Side-chain swaps in a nanobody against a bacterial YdhG-like protein

The target is a bacterial YdhG-like domain-containing protein: MWKCPKCGREFKNTEQDHFCGKPNSIDEYIAAQSESVRPLLQSIRETIHAAAPEATEKISWQMPTFWQDENLIHFAAFKKHIGIYPGGEATAEFAERLAGYRTSKGAIQLPLGKPIDDELIADIVAWRIRRKAKGSEIT

The starting nanobody, numbered sequentially rather than by an antibody scheme, is: QLQLVESGGGLVQAGGSLRLSCTASGSHDDWGWFRQGPGKEREFVAYIFVFIGLTYYADSVKGRFTISRDNAKNTLYLQMNSLKSEDTAVYYCAAEVFTGGGFDDVWGKGTRVTVSS

Predicted starting complex, target first:
Amino acid sequence: MWKCPKCGREFKNTEQDHFCGKPNSIDEYIAAQSESVRPLLQSIRETIHAAAPEATEKISWQMPTFWQDENLIHFAAFKKHIGIYPGGEATAEFAERLAGYRTSKGAIQLPLGKPIDDELIADIVAWRIRRKAKGSEIT
Amino acid sequence: QLQLVESGGGLVQAGGSLRLSCTASGSHDDWGWFRQGPGKEREFVAYIFVFIGLTYYADSVKGRFTISRDNAKNTLYLQMNSLKSEDTAVYYCAAEVFTGGGFDDVWGKGTRVTVSS
């Protein structure tokens, strides 16, 4: 493990070429958010981790991400909502349960004034893992 | 090994346009454009989250630059309009890839853009 002396990001290779402008971790991302959203982000992170215990945390350019053989799900805080990005197959599969949310292809908006539906998030992540495992075997 | 090859750089007058291309030789995760101007540190320009197609731009280029992708050609584009002298830089394509022990950034060699006044 090599830790960049400038930005503090850790890499496998010594002096790994990288961009120093990203947060180092999901912890650093969450710590940079307003106090009112930090618990919501931490709850979402823990829910995703519990549903995907083998996934690796990373930051994909400013966005918290869980990765397991490929990007599994992203999430991020915005001014009026938290964005959840499980991909277009997931938003299509869960369309009925998502009817009360603003959605687009691959994206879900969780309003900050509404309680987080942990079970929905967990079910989406579990479905993504099962779907991806079958897809990996084909390709 | 993933390789990234940029092209499309050159000399252009202020107010002009250029389109940069980056072709990837294999599988990767998300990718984007970065640049390094004379005497400056490398900075973020634009990024695309491949999984959902979400794009993200540095404030200095919003409204002038557009990132896009051709999945069939495994090619990333940067359309640069209304160019300013401050946009003079070597432009790099970069992608994230998992290497078994962590995530690494893979970088192209860069393509030079010079904006003359």

Every structure and outcome here is a computed prediction, with no binding experiment behind it.

The first variant is F51→G + I52→V, and its predicted binding is improved. The starting nanobody cannot be placed reliably on the target, but this one can. V52 rests against target N71, H74, P86 and G87, while G51 grazes target E70, N71 and R128. Smaller residues may let this loop settle, though neither swap is tested alone. This becomes the baseline, the design to which further swaps are applied.

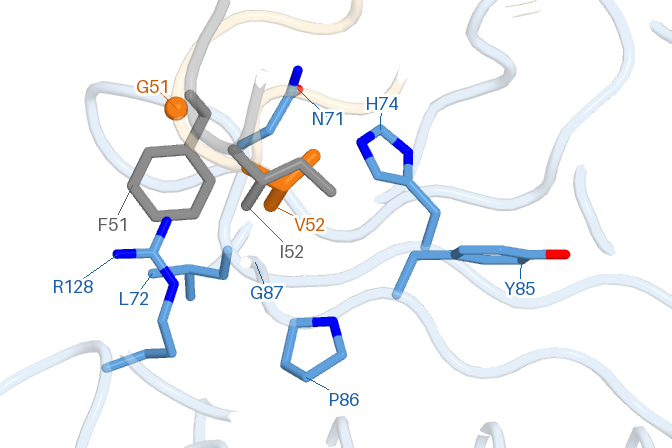
F51→G + I52→V near target N71, H74, P86 and R128, with the old binder laid onto the new pose, old side chains gray, new ones orange and target residues blue. Only one of the repeated predictions is pictured each time, with dashes for its possible hydrogen bonds; a bond that most other predictions lack is treated as absent in the text.

Bearing V50→I + F98→M, the nanobody is predicted to bind about as strongly as before. Position 50 keeps its backbone hydrogen bond to target N71, a bond that needs no particular side chain. M98 lies against target W67 much as the similarly hydrophobic F98 does. The baseline stays.

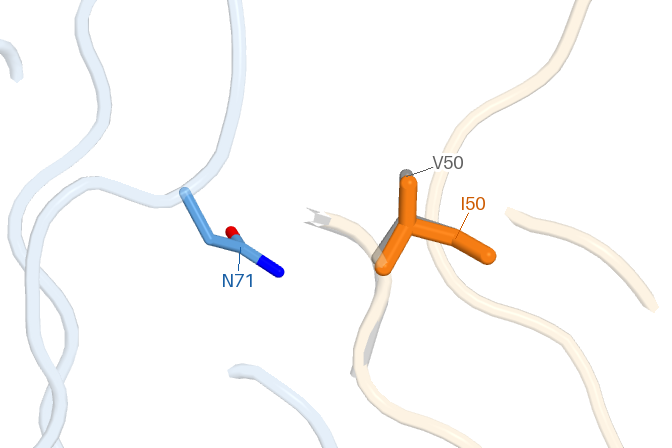
V50→I beside target N71.

For A94→W + D105→H, the modelled strength of binding shrinks. In the baseline, A94 has no stable target contact, while D105 forms a salt bridge with target R9, leans on H18 and hydrogen-bonds to the F19 backbone. The variant has no dependable pose, so either the bulk at 94 or the change at 105 could be responsible. Neither is kept.

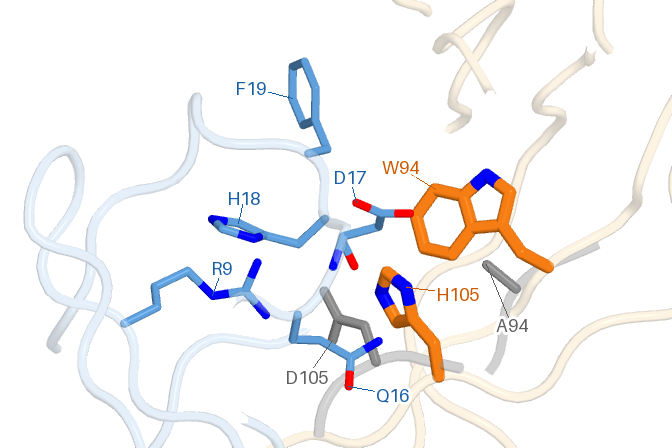
A94→W + D105→H, with target R9, H18 and F19.

For A94→Y + E96→Y, we'd expect binding to be far weaker than the baseline's. The nanobody's E96 forms salt bridges with target K22 and K58, which a neutral tyrosine cannot reproduce, and position 94 again receives a large ring. Lost charge and crowding are both plausible causes, but there is no reliable pose to tell them apart. Both swaps are dropped.

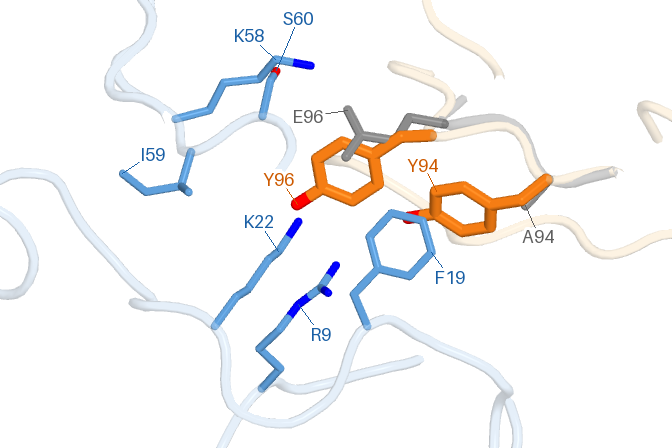
A94→Y + E96→Y laid onto the baseline pose, near target K22, K58 and S60.

My read on D30→W + V52→N is probably no real difference in predicted affinity. The pose, however, changes. D30 has a salt bridge to target K58 and hydrogen bonds to S60 and N71, whereas W30 lies against target W61, M63, H74 and Y85. N52 leaves valine's patch and only brushes target S104 and A107. New aromatic packing may offset the lost contacts. The baseline is retained.

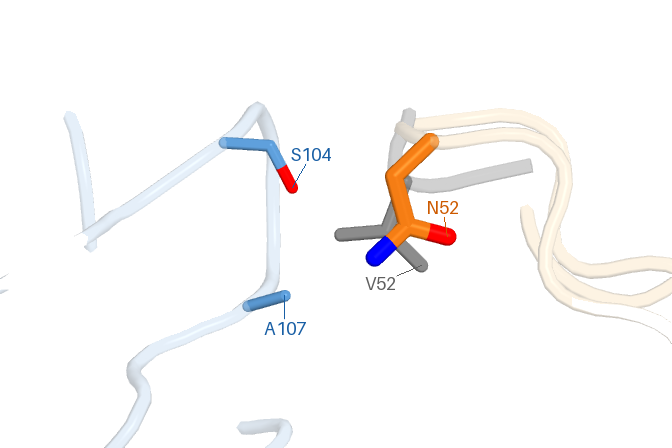
V52→N near target S104 and A107, with the old binder laid onto the new pose.

Binding-wise, the F103→Q + D105→R variant is predicted to be impaired. It removes a ring that rests on target K58 and W67, and puts a positive charge where aspartate pairs with the positive target R9. Either might explain why no convincing pose emerges, and both are discarded.

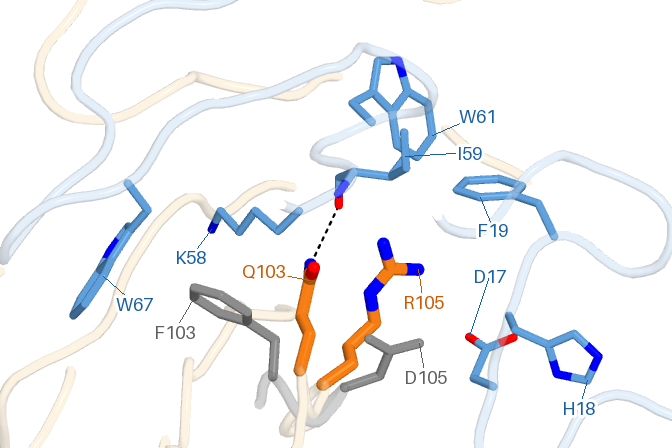
F103→Q + D105→R, with target H18, F19, K58 and W67.

Bearing L54→Y + D105→S, the nanobody is expected to bind less strongly. L54 sits against target Y85, where a tyrosine may be too large, and serine is unlikely to reproduce all of D105's contacts with target R9, H18 and F19. With no trustworthy pose, the cause remains open. The baseline stands.

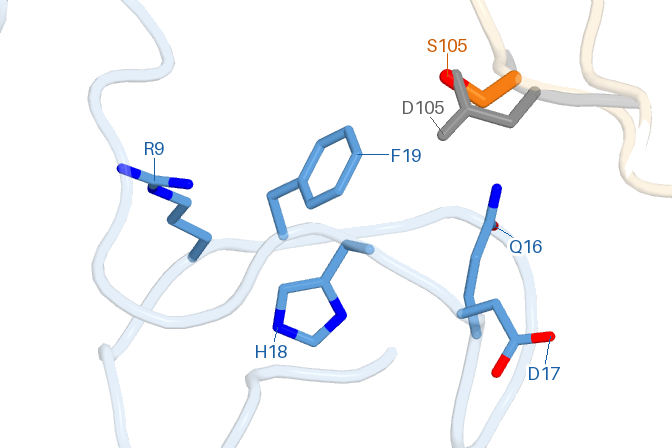
D105→S near target R9, H18 and F19.

For W31→Y + D105→P, the computed strength of binding grows greatly. W31 has no lasting target contact, but Y31 makes a backbone hydrogen bond to target W61. P105 gives up the salt bridge and lays its ring against target H18 and F19.

Neighboring contacts rearrange too. Target W61 exchanges the nanobody's F44 and Y56 for D30 and A94, while E96 gains packing against target S60 and loses its bridge to K22. Better seating around target W61 and F19 may outweigh the lost charge pairs, although this variant cannot divide the credit. Both swaps enter the baseline.

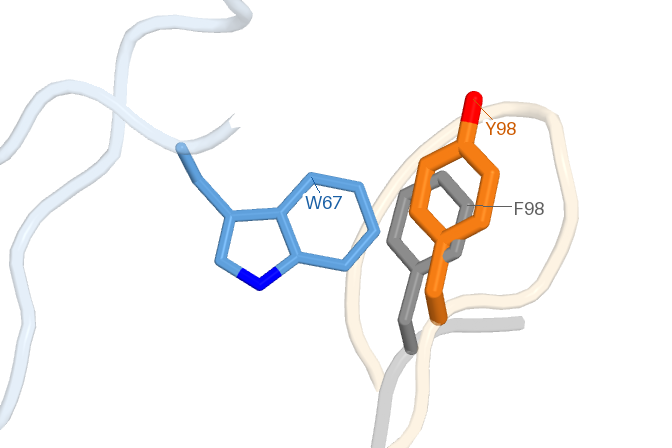
F98→Y beside target W67.



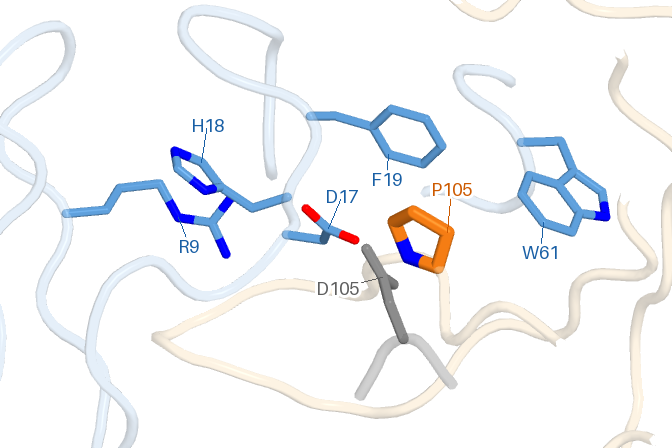
D105→P near target R9, H18, F19 and W61.

The single swap F98→Y, tried on the preceding baseline just before W31→Y + D105→P, is expected to bind on par with that baseline. Both rings rest against target W67, so the added hydroxyl seems to offer little there, and it is not carried forward.

My read on T99→L is probably a large loss in predicted affinity. T99 makes a backbone hydrogen bond to target R9 and sits against F11, whereas the leucine variant cannot be placed with confidence. Threonine's compact, branched shape may support the loop in a way that the longer leucine cannot. T99 stays.

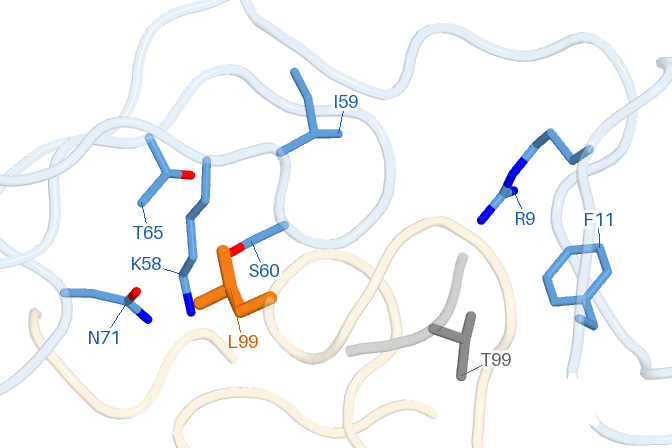
T99→L laid onto the baseline pose, near target R9 and F11.

Binding-wise, G51→Y + G100→Y is predicted to be severely impaired. G51 skims target E70, N71 and R128, and G100 makes a backbone hydrogen bond to target R9. Glycine permits close approaches and unusual backbone angles, so a large ring at either position could explain the lack of a settled pose. Both glycines are kept.

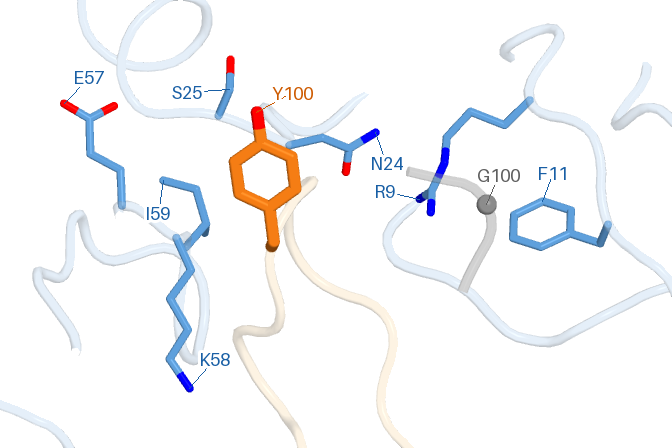
G100→Y laid onto the baseline pose, near target R9, N24 and K58.

Bearing F98→Y, now tried on the baseline with Y31 and P105, the nanobody is predicted to bind more strongly. Neither ring contacts the target steadily here, so direct contacts do not explain the gain. Elsewhere, backbone hydrogen bonds appear from D29 to target N71 and from G101 to target N24, while T99 loses its bond to target R9 and P105 leaves target H18. The effect may run through loop shape, and it shows that a swap's value can depend on its background. Y98 joins the baseline.

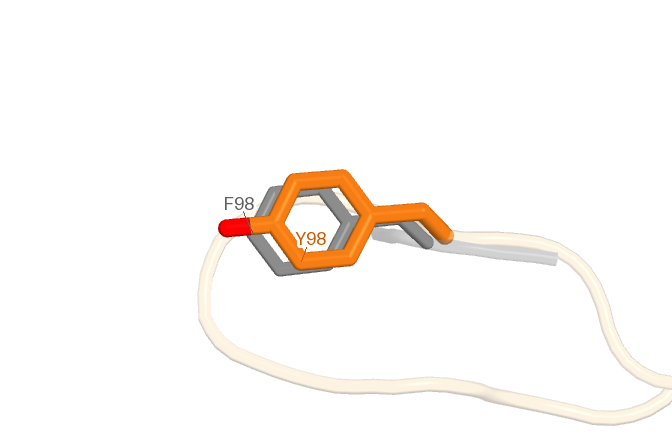
F98→Y, with no target residue close enough to be drawn.

For V52→T, the modelled strength of binding grows. Threonine is nearly valine's shape, with a hydroxyl replacing one methyl. It keeps the packing against target H74 and P86, adds N71, and hydrogen-bonds to H74. Nearby, G51 gains a backbone hydrogen bond to target R128, and L54 reaches target H74. This partly polar patch appears to suit a small side chain that can both pack and hydrogen-bond. T52 is carried forward.

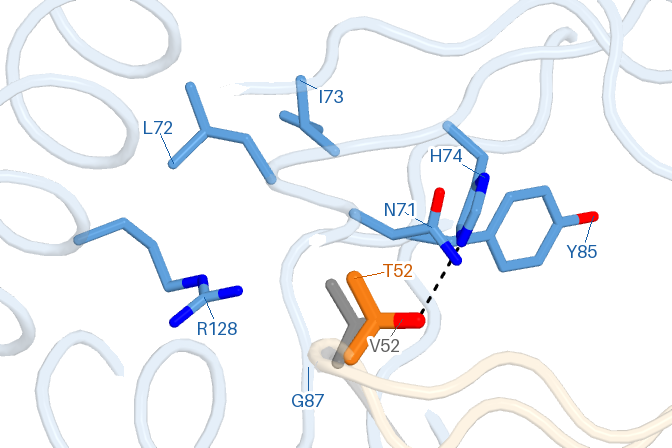
V52→T among target N71, H74, Y85 and R128.

For L54→V + G102→A, we'd expect binding to be weaker than the baseline's. The shorter V54 keeps target H74 and Y85 but trades M63 for G106. G102 lightly touches target R9 and N24, whereas A102 meets target M1 and F11. New contacts appear, including a salt bridge from R42 to target D17, but E96, T99 and G101 lose contacts with target S60, F11 and N24, respectively. Either swap may shift the fit unfavorably, and neither is adopted.

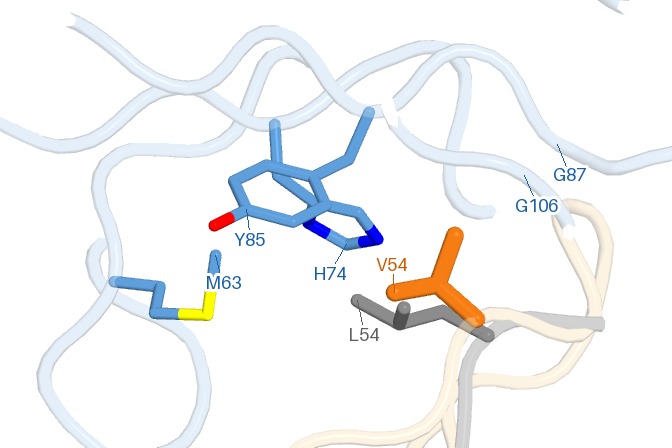
L54→V near target M63, H74, Y85 and G106.

My read on P105→D is probably a large loss in predicted affinity. Aspartate restores the salt bridge to target R9 but gives up proline's packing against target F19 and W61. Despite some gains elsewhere, D29 loses its hold on target W67 and N71, and D30 its packing against target S60. This reversal isolates position 105 and suggests that proline's nonpolar ring, its rigid backbone or both matter more here than the charge pair. P105 stays.

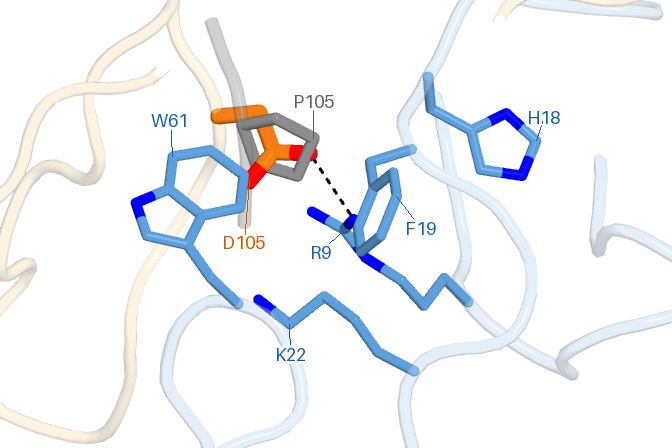
P105→D near target R9, F19 and W61, with the old binder laid onto the new pose.

The best design carries W31→Y + F51→G + I52→T + F98→Y + D105→P and is predicted to bind far better than the start: QLQLVESGGGLVQAGGSLRLSCTASGSHDDYGWFRQGPGKEREFVAYIFVGTGLTYYADSVKGRFTISRDNAKNTLYLQMNSLKSEDTAVYYCAAEVYTGGGFDPVWGKGTRVTVSS

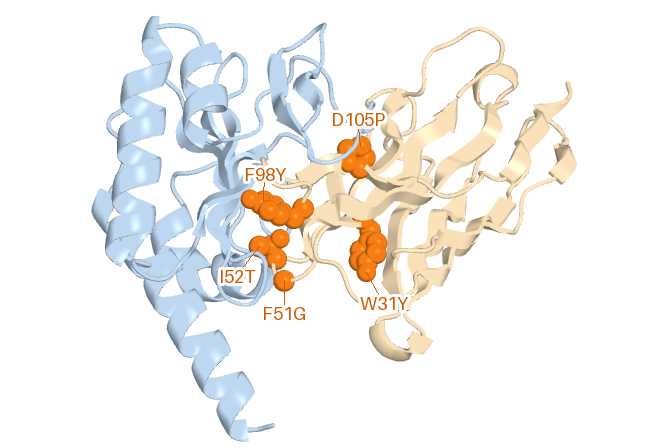
The final complex, with the target pale blue, the nanobody pale orange and side chains that differ from the start as orange spheres.

The predictions favor a binder that surrounds target W61 and F19 with aromatic and compact nonpolar side chains. The nanobody's F34 and P105 touch both, Y47, F49 and A94 add packing against W61, and Y31 makes a backbone hydrogen bond to it. At the patch around target H74, they favor a small hydroxyl-bearing T52, accompanied by G51 and the hydrophobic L54. Acidic residues supply polar anchors: D30 pairs with target K58, D104 pairs with target R9, and D29 and E96 hydrogen-bond to target W67 and the W61 backbone, respectively. Threonine is preferred over leucine at 99, against target F11, and Y98 seems to help indirectly.

The predictions disfavor leucine at 99 and a return to aspartate at 105. Less certainly, because these swaps come in pairs, they also disfavor large rings at 51, 94, 96 and 100, and replacing L54, G102 or F103.